The target is the antitoxin Xre/MbcA/ParS-like toxin-binding domain-containing protein from Gilvimarinus.

Target sequence: MNRAAENILTRWGISPSDQRLILGVPESENAYEEKGEYIIAIDDALKRLFENPKNIDQFMTMKNYNPPFCGLRPIDLLLSGDIRDFKKAWLAINAVARGHL

Starting minibinder: MSEEELVEEIVKIFRENVEYYKDKGKEKVIKELVRAFLLQFANAKNIKEILDKAEKEIDPEYLELFREVKNALLKIIKK

Computed backbone of the complex, before any changes:
């Protein structure tokens, strides 16, 4: 499960060291797995929103002016390693993915 | 954080999507750009002015397309 999340983070261009900050270590397995599930869900939402791989793969590393990102890159919110921030990011992205334009 | 940085990001996203969708139809590129801008910039302070500044950097060939995207986005965020 978290192998898939690590592959996604790599595709988003996230360094191995930042991936470790984001996901934590396997020894805290429950938190590690839950964070991975959020990463997978975020990627799924992005793929529902966009066809262009650049929009999908660059979103998390581009500055975002909407709450909860407030001028930071979405990935910067996840660097805290706090599962509550993963949920905030997922909710923001998923709300748009489920809505219609 | 700066308005100039946001203008640069908007132009970058626009160009990348115009290039990707160049032979695939105007409707697809408008839909994708509106979604990208909505998801990233809808709550930016002074977004209308920022979009107007970005428009000045758009190649004349694509100005009509950019204006369609801008107008669609502004209509959504006014609701």

All structures and effects described here come from computational comparison of modelled complexes, not from measurement.

Swapping in lysine 28 to tyrosine, leucine 38 to alanine and alanine 44 to leucine is predicted to leave the minibinder an equally good binder. Position 28 still only grazes target Glu51, and position 44 still rests against target Tyr65. Ala38 keeps the backbone hydrogen bond to target Asn66 but no longer reaches Leu101. Elsewhere, binder Lys24 gains a salt bridge to target Glu51, while binder Glu5 and Gln40 lose contact with target Lys63 and Phe59, respectively. Gains and losses may cancel, and the starting design remains the baseline.

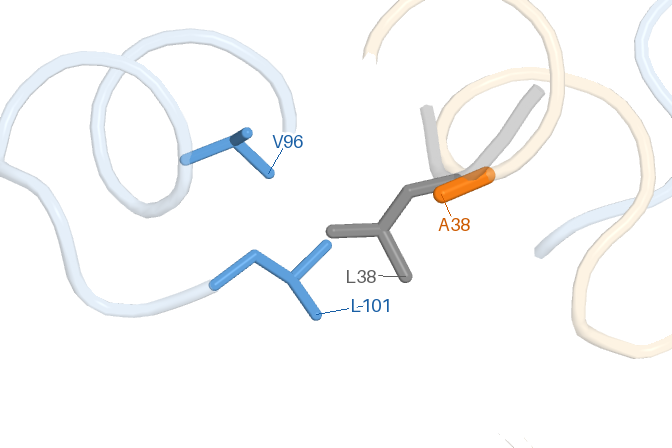
Leucine 38 to alanine near target Val96 and Leu101, with the old side chain gray, the new one orange and target residues blue. Dashes in these pictures mark polar contacts in a single prediction; only those that persist from model to model count as bonds in the text.

For asparagine 43 to glycine, in the loop after the binder's second helix, the prediction is unchanged binding. Glycine gives up the packing against target Asn66 and Pro67 but keeps its backbone hydrogen bond to Asn66, suggesting that the main chain matters more here. The baseline stays.

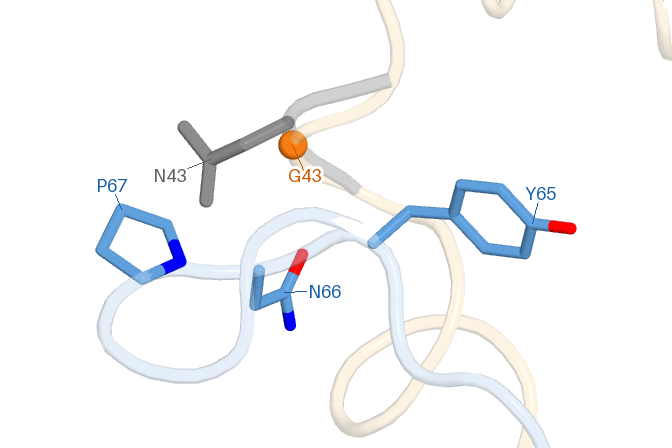
Asparagine 43 to glycine beside target Tyr65, Asn66 and Pro67.

The binder bearing glutamate 5 to glutamine, leucine 6 to phenylalanine and glutamate 32 to proline is expected to engage the target less tightly than the baseline. Originally, Glu5 forms a salt bridge with target Lys63, Leu6 lies against Tyr65, and Glu32 hydrogen-bonds to target Asn55 and the backbone of Glu51 and Asn52. The variant cannot be placed reliably, so its contacts are unknown. Proline could both disturb the second helix and remove those hydrogen bonds, but no substitution can be singled out. All are dropped.

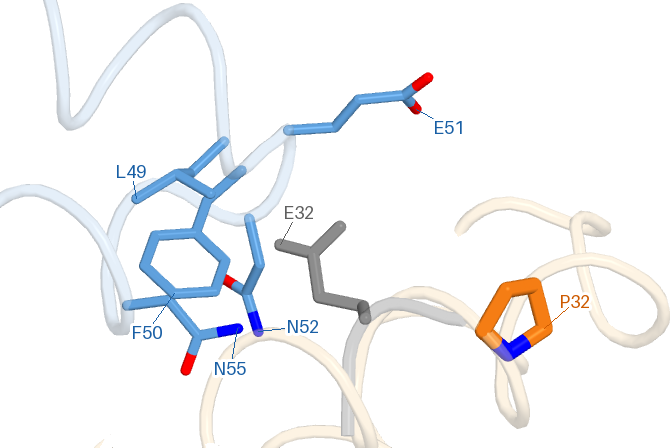
Glutamate 32 to proline, with the variant overlaid on the earlier pose, near target Leu49, Phe50, Glu51, Asn52 and Asn55.

If tyrosine 20 is changed to arginine in the first helix, binding is likely to be comparable. The ring spans target Glu51, Asn52 and Pro53, whereas arginine touches only Asn52. Binder Glu16 and Glu32 pick up contacts with that same asparagine, which may compensate. The baseline keeps tyrosine.

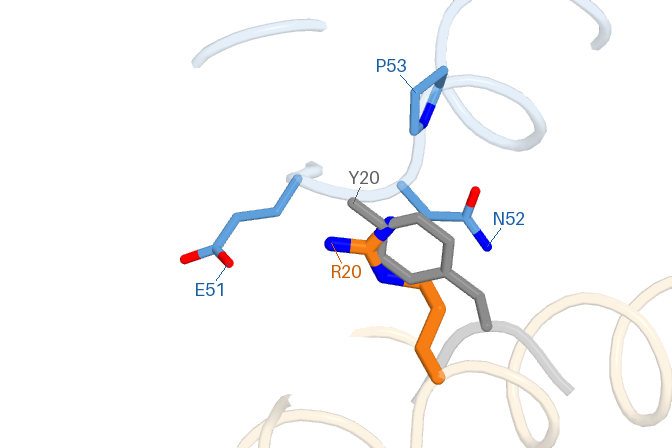
Tyrosine 20 to arginine beside target Glu51, Asn52 and Pro53.

Swapping glutamate 9 to glutamine, also in the first helix, is predicted to give a much stronger binder. Glutamate hardly reaches target Met62, while glutamine settles against it and hydrogen-bonds to the backbone of target Lys63. The likely reason is that an amide can donate a hydrogen bond to a backbone carbonyl, which a charged carboxylate cannot. Binder Tyr21 also comes into contact with target Glu51. This variant becomes the baseline.

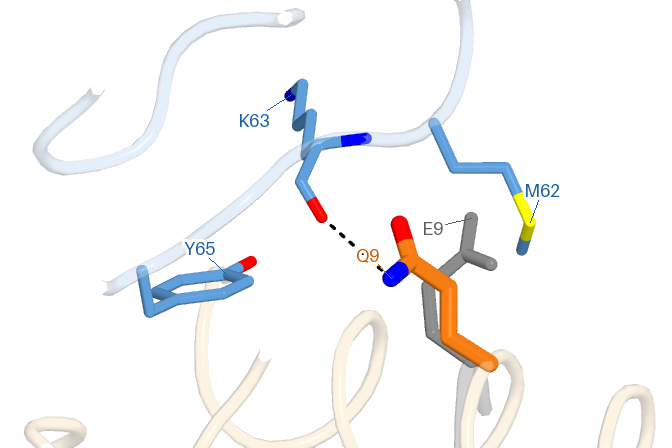
Glutamate 9 to glutamine near target Met62, Lys63 and Tyr65.

With leucine 38 to tyrosine, in the second helix, the computed verdict is improved binding. Both residues make a backbone hydrogen bond to target Asn66 and touch Leu101, the last residue of the target sequence. Binder Ile76 now meets Leu101 too, so the larger ring may help enclose this hydrophobic side chain. Tyr38 is carried forward.

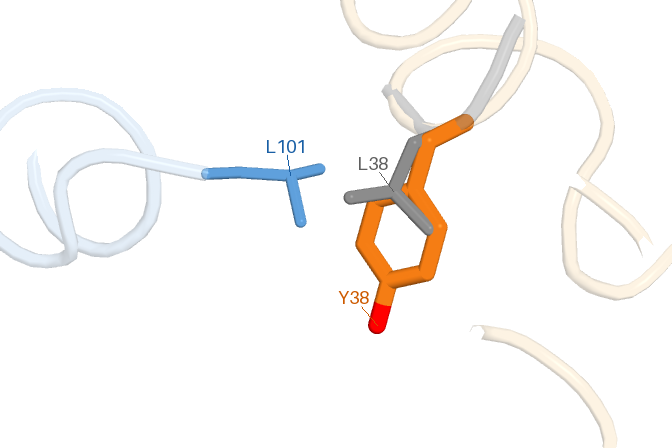
Leucine 38 to tyrosine against target Leu101.

The binder bearing the reversal of glutamine 9 to glutamate is predicted to hold the target less tightly than the baseline. Glutamate still touches target Met62, but the hydrogen bond to the Lys63 backbone disappears, as does the contact between binder Leu39 and target Leu49. This supports the idea that position 9 needs its amide as well as its bulk. Gln9 stays.

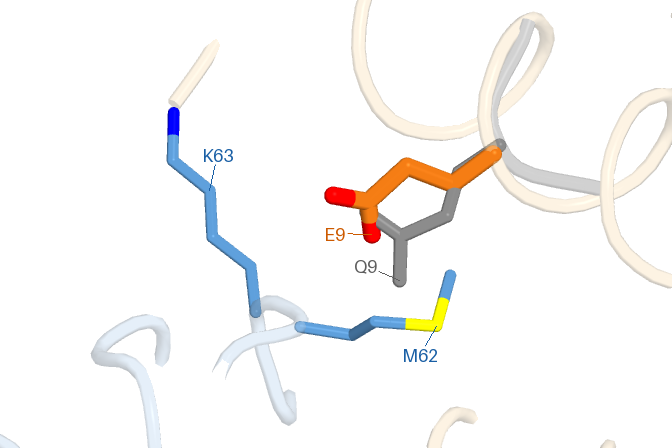
Glutamine 9 to glutamate near target Met62 and Lys63.

If tyrosine 21 is changed to phenylalanine in the first helix, binding is expected to be better. In the baseline, tyrosine both leans on target Glu51 and hydrogen-bonds to it, and phenylalanine keeps only the packing. The contacts do not explain the gain, though the hydroxyl may cost more to strip of water than its bond returns. Phe21 joins the baseline.

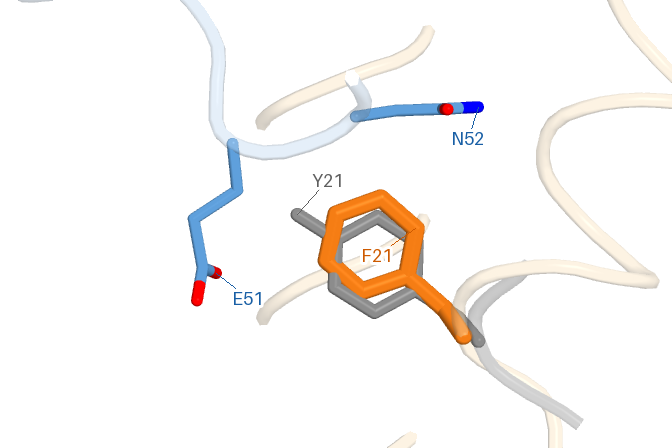
Tyrosine 21 to phenylalanine beside target Glu51 and Asn52.

Swapping in leucine 6 to glutamine, lysine 31 to arginine and alanine 44 to leucine is predicted to yield a stronger binder. Position 6, in the first helix, and position 44, in the loop, touch target Tyr65 before and after. Position 31, in the second helix, has no consistent partner either way. Leu44 could cover more of the tyrosine ring, but it also appeared in the first variant without a net gain, and no substitution is isolated here. All three enter the baseline.

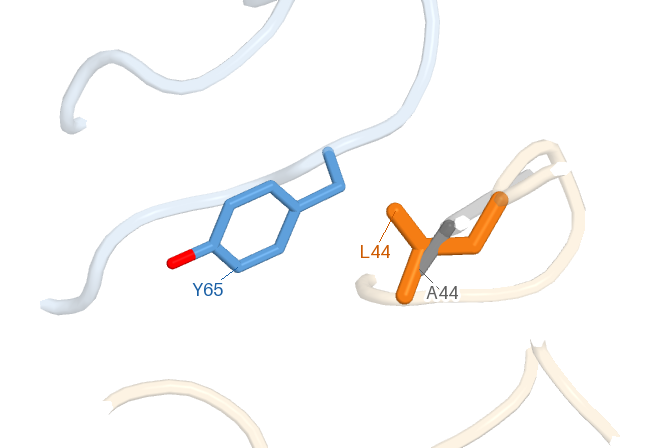
Alanine 44 to leucine against target Tyr65.

For glutamate 32 to leucine, the prediction is greatly weakened binding. From the second helix, Glu32 lies against target Phe50 and Glu51 and hydrogen-bonds to Asn55 and the backbone of Glu51 and Asn52. Leucine can make none of these bonds and merely brushes target Leu49 and Glu51. A new hydrogen bond from binder Gln40 to the target Lys63 backbone apparently cannot make up for leaving this polar loop without its partner. Glu32 stays.

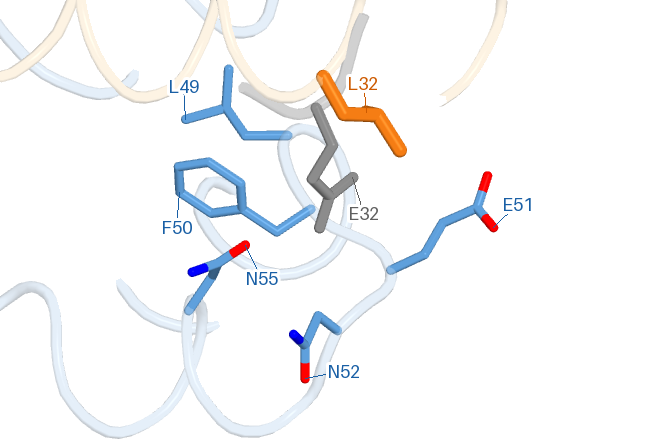
Glutamate 32 to leucine near target Leu49, Phe50, Glu51, Asn52 and Asn55.

The binder bearing glutamate 32 to tyrosine is modelled as engaging the target far less tightly than the baseline. Tyrosine preserves the hydrogen bonds to target Glu51, Asn52 and Asn55, and binder Gln40 again reaches the target Lys63 backbone. However, binder Gln9 loses its bond to that backbone, Glu16 its bond to target Gln58, and Ala36 its contact with target Phe50. The bulky ring may satisfy its neighbors only by shifting the rest of the interface, and its neutral hydroxyl is probably a poorer acceptor than a carboxylate. The baseline is retained.

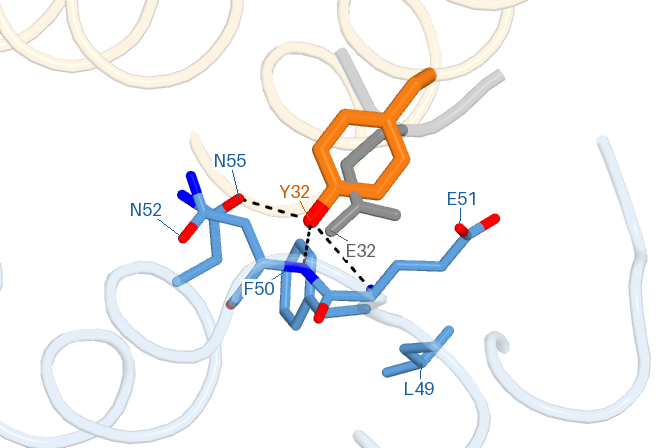
Glutamate 32 to tyrosine near target Leu49, Phe50, Glu51, Asn52 and Asn55.

If glutamate 32 is changed to aspartate, binding is likely to be comparable. The shorter acid reproduces the hydrogen bonds and the packing against target Phe50 and Glu51. Binder Phe21, Lys28 and Arg35 add contacts with target Asn52, Glu51 and Phe50, respectively, without a net benefit. The site seems to want a carboxylate and to accept either length. The baseline keeps glutamate.

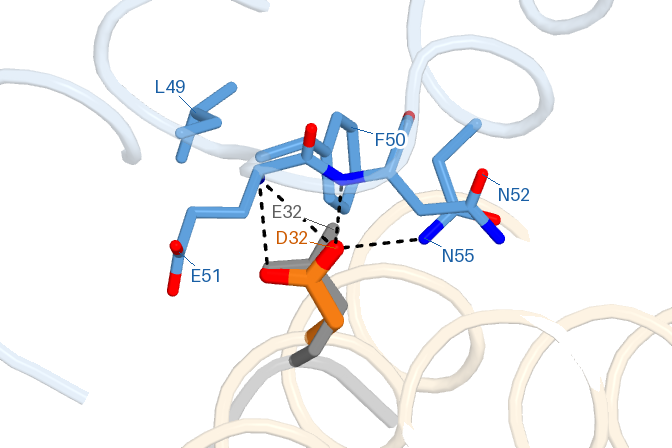
Glutamate 32 to aspartate near target Leu49, Phe50, Glu51, Asn52 and Asn55.

Swapping isoleucine 76 to alanine, in the fourth helix, is predicted to leave an equally good binder. Most of the contact with target Leu101 goes, so it appears dispensable. The earlier gain from Tyr38 therefore probably owes little to Ile76. The baseline is unchanged.

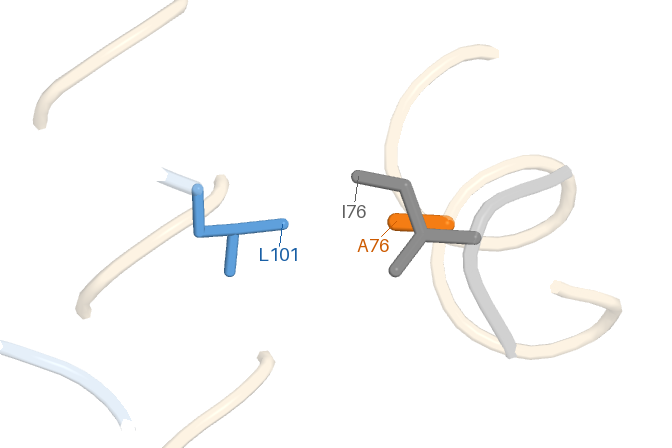
Isoleucine 76 to alanine near target Leu101.

With glutamine 6 to glutamate, glutamine 9 to lysine and tyrosine 38 to leucine, the computed verdict is weakened binding. Glu6 adds a hydrogen bond to target Tyr65. Lys9 still touches target Met62 but misses the Lys63 backbone, and Leu38 keeps Leu101 but lacks the contact that Tyr38 now makes with target Val96. Binder Glu16 and Ile76 also lose their links to target Gln58 and Leu101, respectively. The decline fits the earlier results at positions 9 and 38, though it cannot be divided among the substitutions. None is kept.

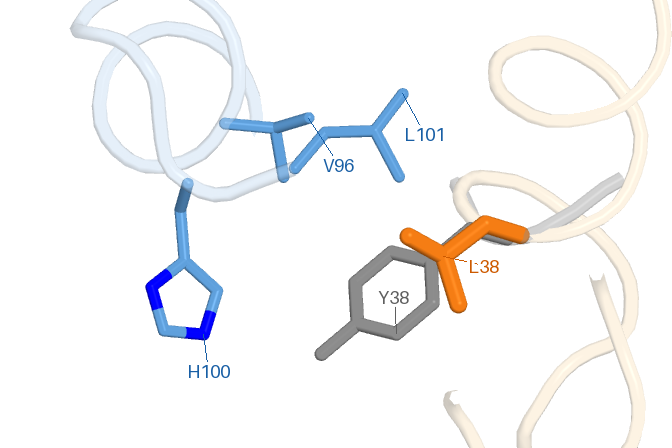
Tyrosine 38 to leucine near target Val96, His100 and Leu101.

The binder bearing glutamate 32 to aspartate, glutamine 40 to arginine and leucine 44 to glutamate is expected to engage the target far less tightly than the baseline. None of these positions retains a consistent contact, and binder Glu16, Tyr20 and Leu39 lose contacts as well. In the baseline, Gln40 nestles against target Phe59 and Asn64 and pairs its backbone with that of Tyr65, while Leu44 touches Tyr65 too. Since Asp32 alone is tolerated, the likelier cause is one or both of the new charges beside these aromatic residues. The variant is set aside.

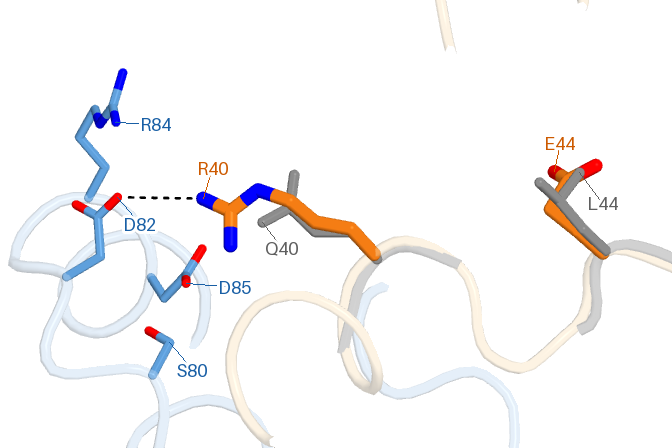
Glutamine 40 to arginine and leucine 44 to glutamate, with the old binder overlaid on the new pose, near target Ser80, Asp82, Arg84 and Asp85.

If glutamate 32 is changed to lysine, binding is likely to be much poorer. Lysine forms a salt bridge with target Glu51, and binder Glu16 gains a backbone hydrogen bond to target Asn52. Yet position 32 loses its contact with target Phe50 and its bonds to Asn55 and the loop backbone. An amine cannot accept hydrogen bonds as the carboxylate does, and the charge pair seems a poor replacement. Glu32 stays.

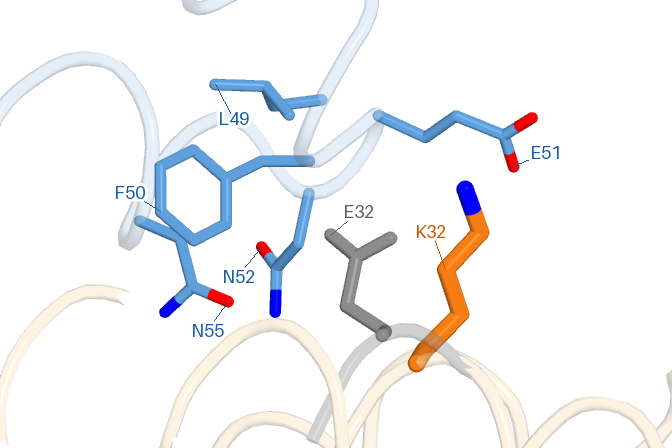
Glutamate 32 to lysine near target Leu49, Phe50, Glu51, Asn52 and Asn55.

Swapping tyrosine 20 to phenylalanine is predicted to give an equally good binder. The ring still covers target Glu51, Asn52 and Pro53, losing only the hydrogen bond that tyrosine makes to the Glu51 backbone in this baseline. That bond appears to add little, and the baseline stands.

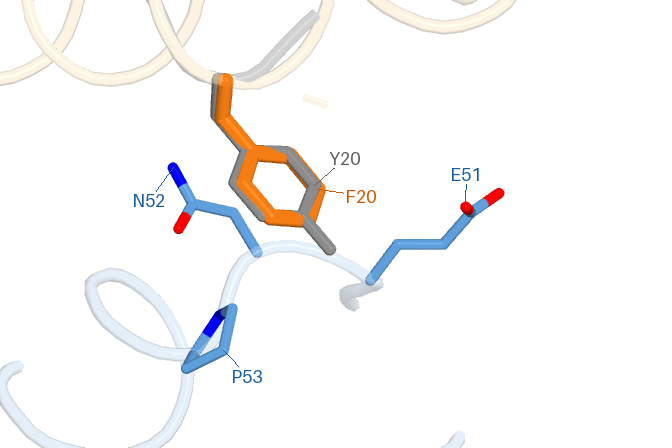
Tyrosine 20 to phenylalanine beside target Glu51, Asn52 and Pro53.

For tyrosine 20 to histidine, the prediction is unchanged binding. The smaller ring loses the same hydrogen bond and touches only target Asn52, as arginine did. Broad coverage of this stretch seems unnecessary, and Tyr20 remains.

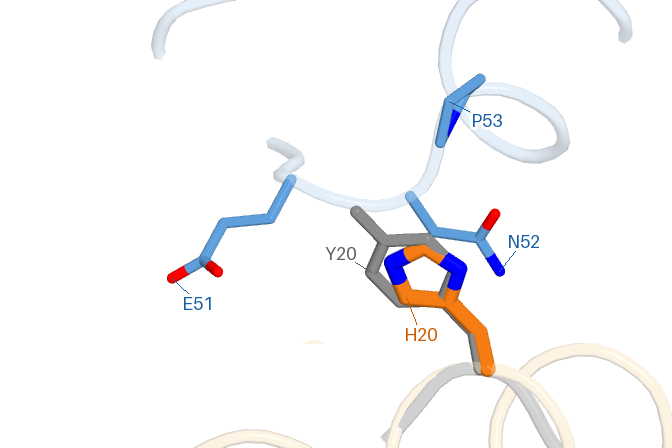
Tyrosine 20 to histidine beside target Glu51, Asn52 and Pro53.

The best design carries Gln6, Gln9, Phe21, Arg31, Tyr38 and Leu44. Its interface is modelled with confidence, and it is predicted to bind far better than the starting design.

Final sequence: MSEEEQVEQIVKIFRENVEYFKDKGKEKVIRELVRAFYLQFANLKNIKEILDKAEKEIDPEYLELFREVKNALLKIIKK

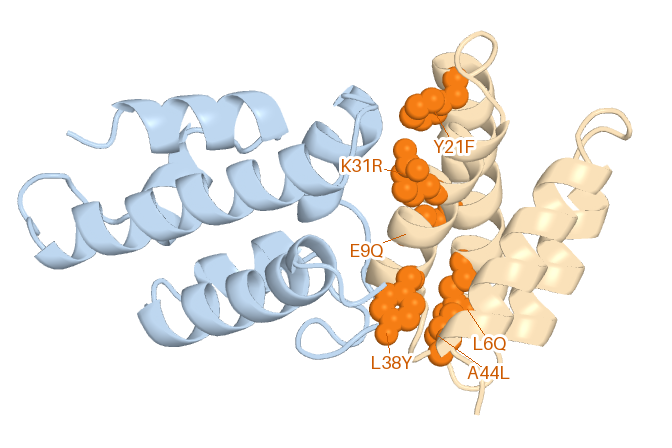
The final complex, with the target pale blue, the binder pale orange and side chains that differ from the start as orange spheres.

The predictions favor a binder that satisfies the target's backbone with well-matched polar groups. Position 32 wants a carboxylate, either glutamate or aspartate, for target Asn55 and the backbone of Glu51 and Asn52. Position 9 wants glutamine, lying against target Met62 and bonding to the Lys63 backbone. Aromatic residues are favored nearby, with tyrosine at 38 over target Val96 and Leu101, and phenylalanine at 21 against target Glu51. Binder residues 38 to 43 supply backbone hydrogen bonds to target Asn64, Tyr65 and Asn66, while Leu39, never varied, fills a hydrophobic patch of target Leu49, Phe50, Phe59 and Val96. Gln6, Arg31 and Leu44 are supported only as a set, and positions 20, 43 and 76 tolerate the substitutions tried. The predictions argue against leucine, tyrosine or lysine at 32 and against glutamate at 9. With less certainty, they also disfavor proline at 32, lysine at 9 and new charges at 40 and 44.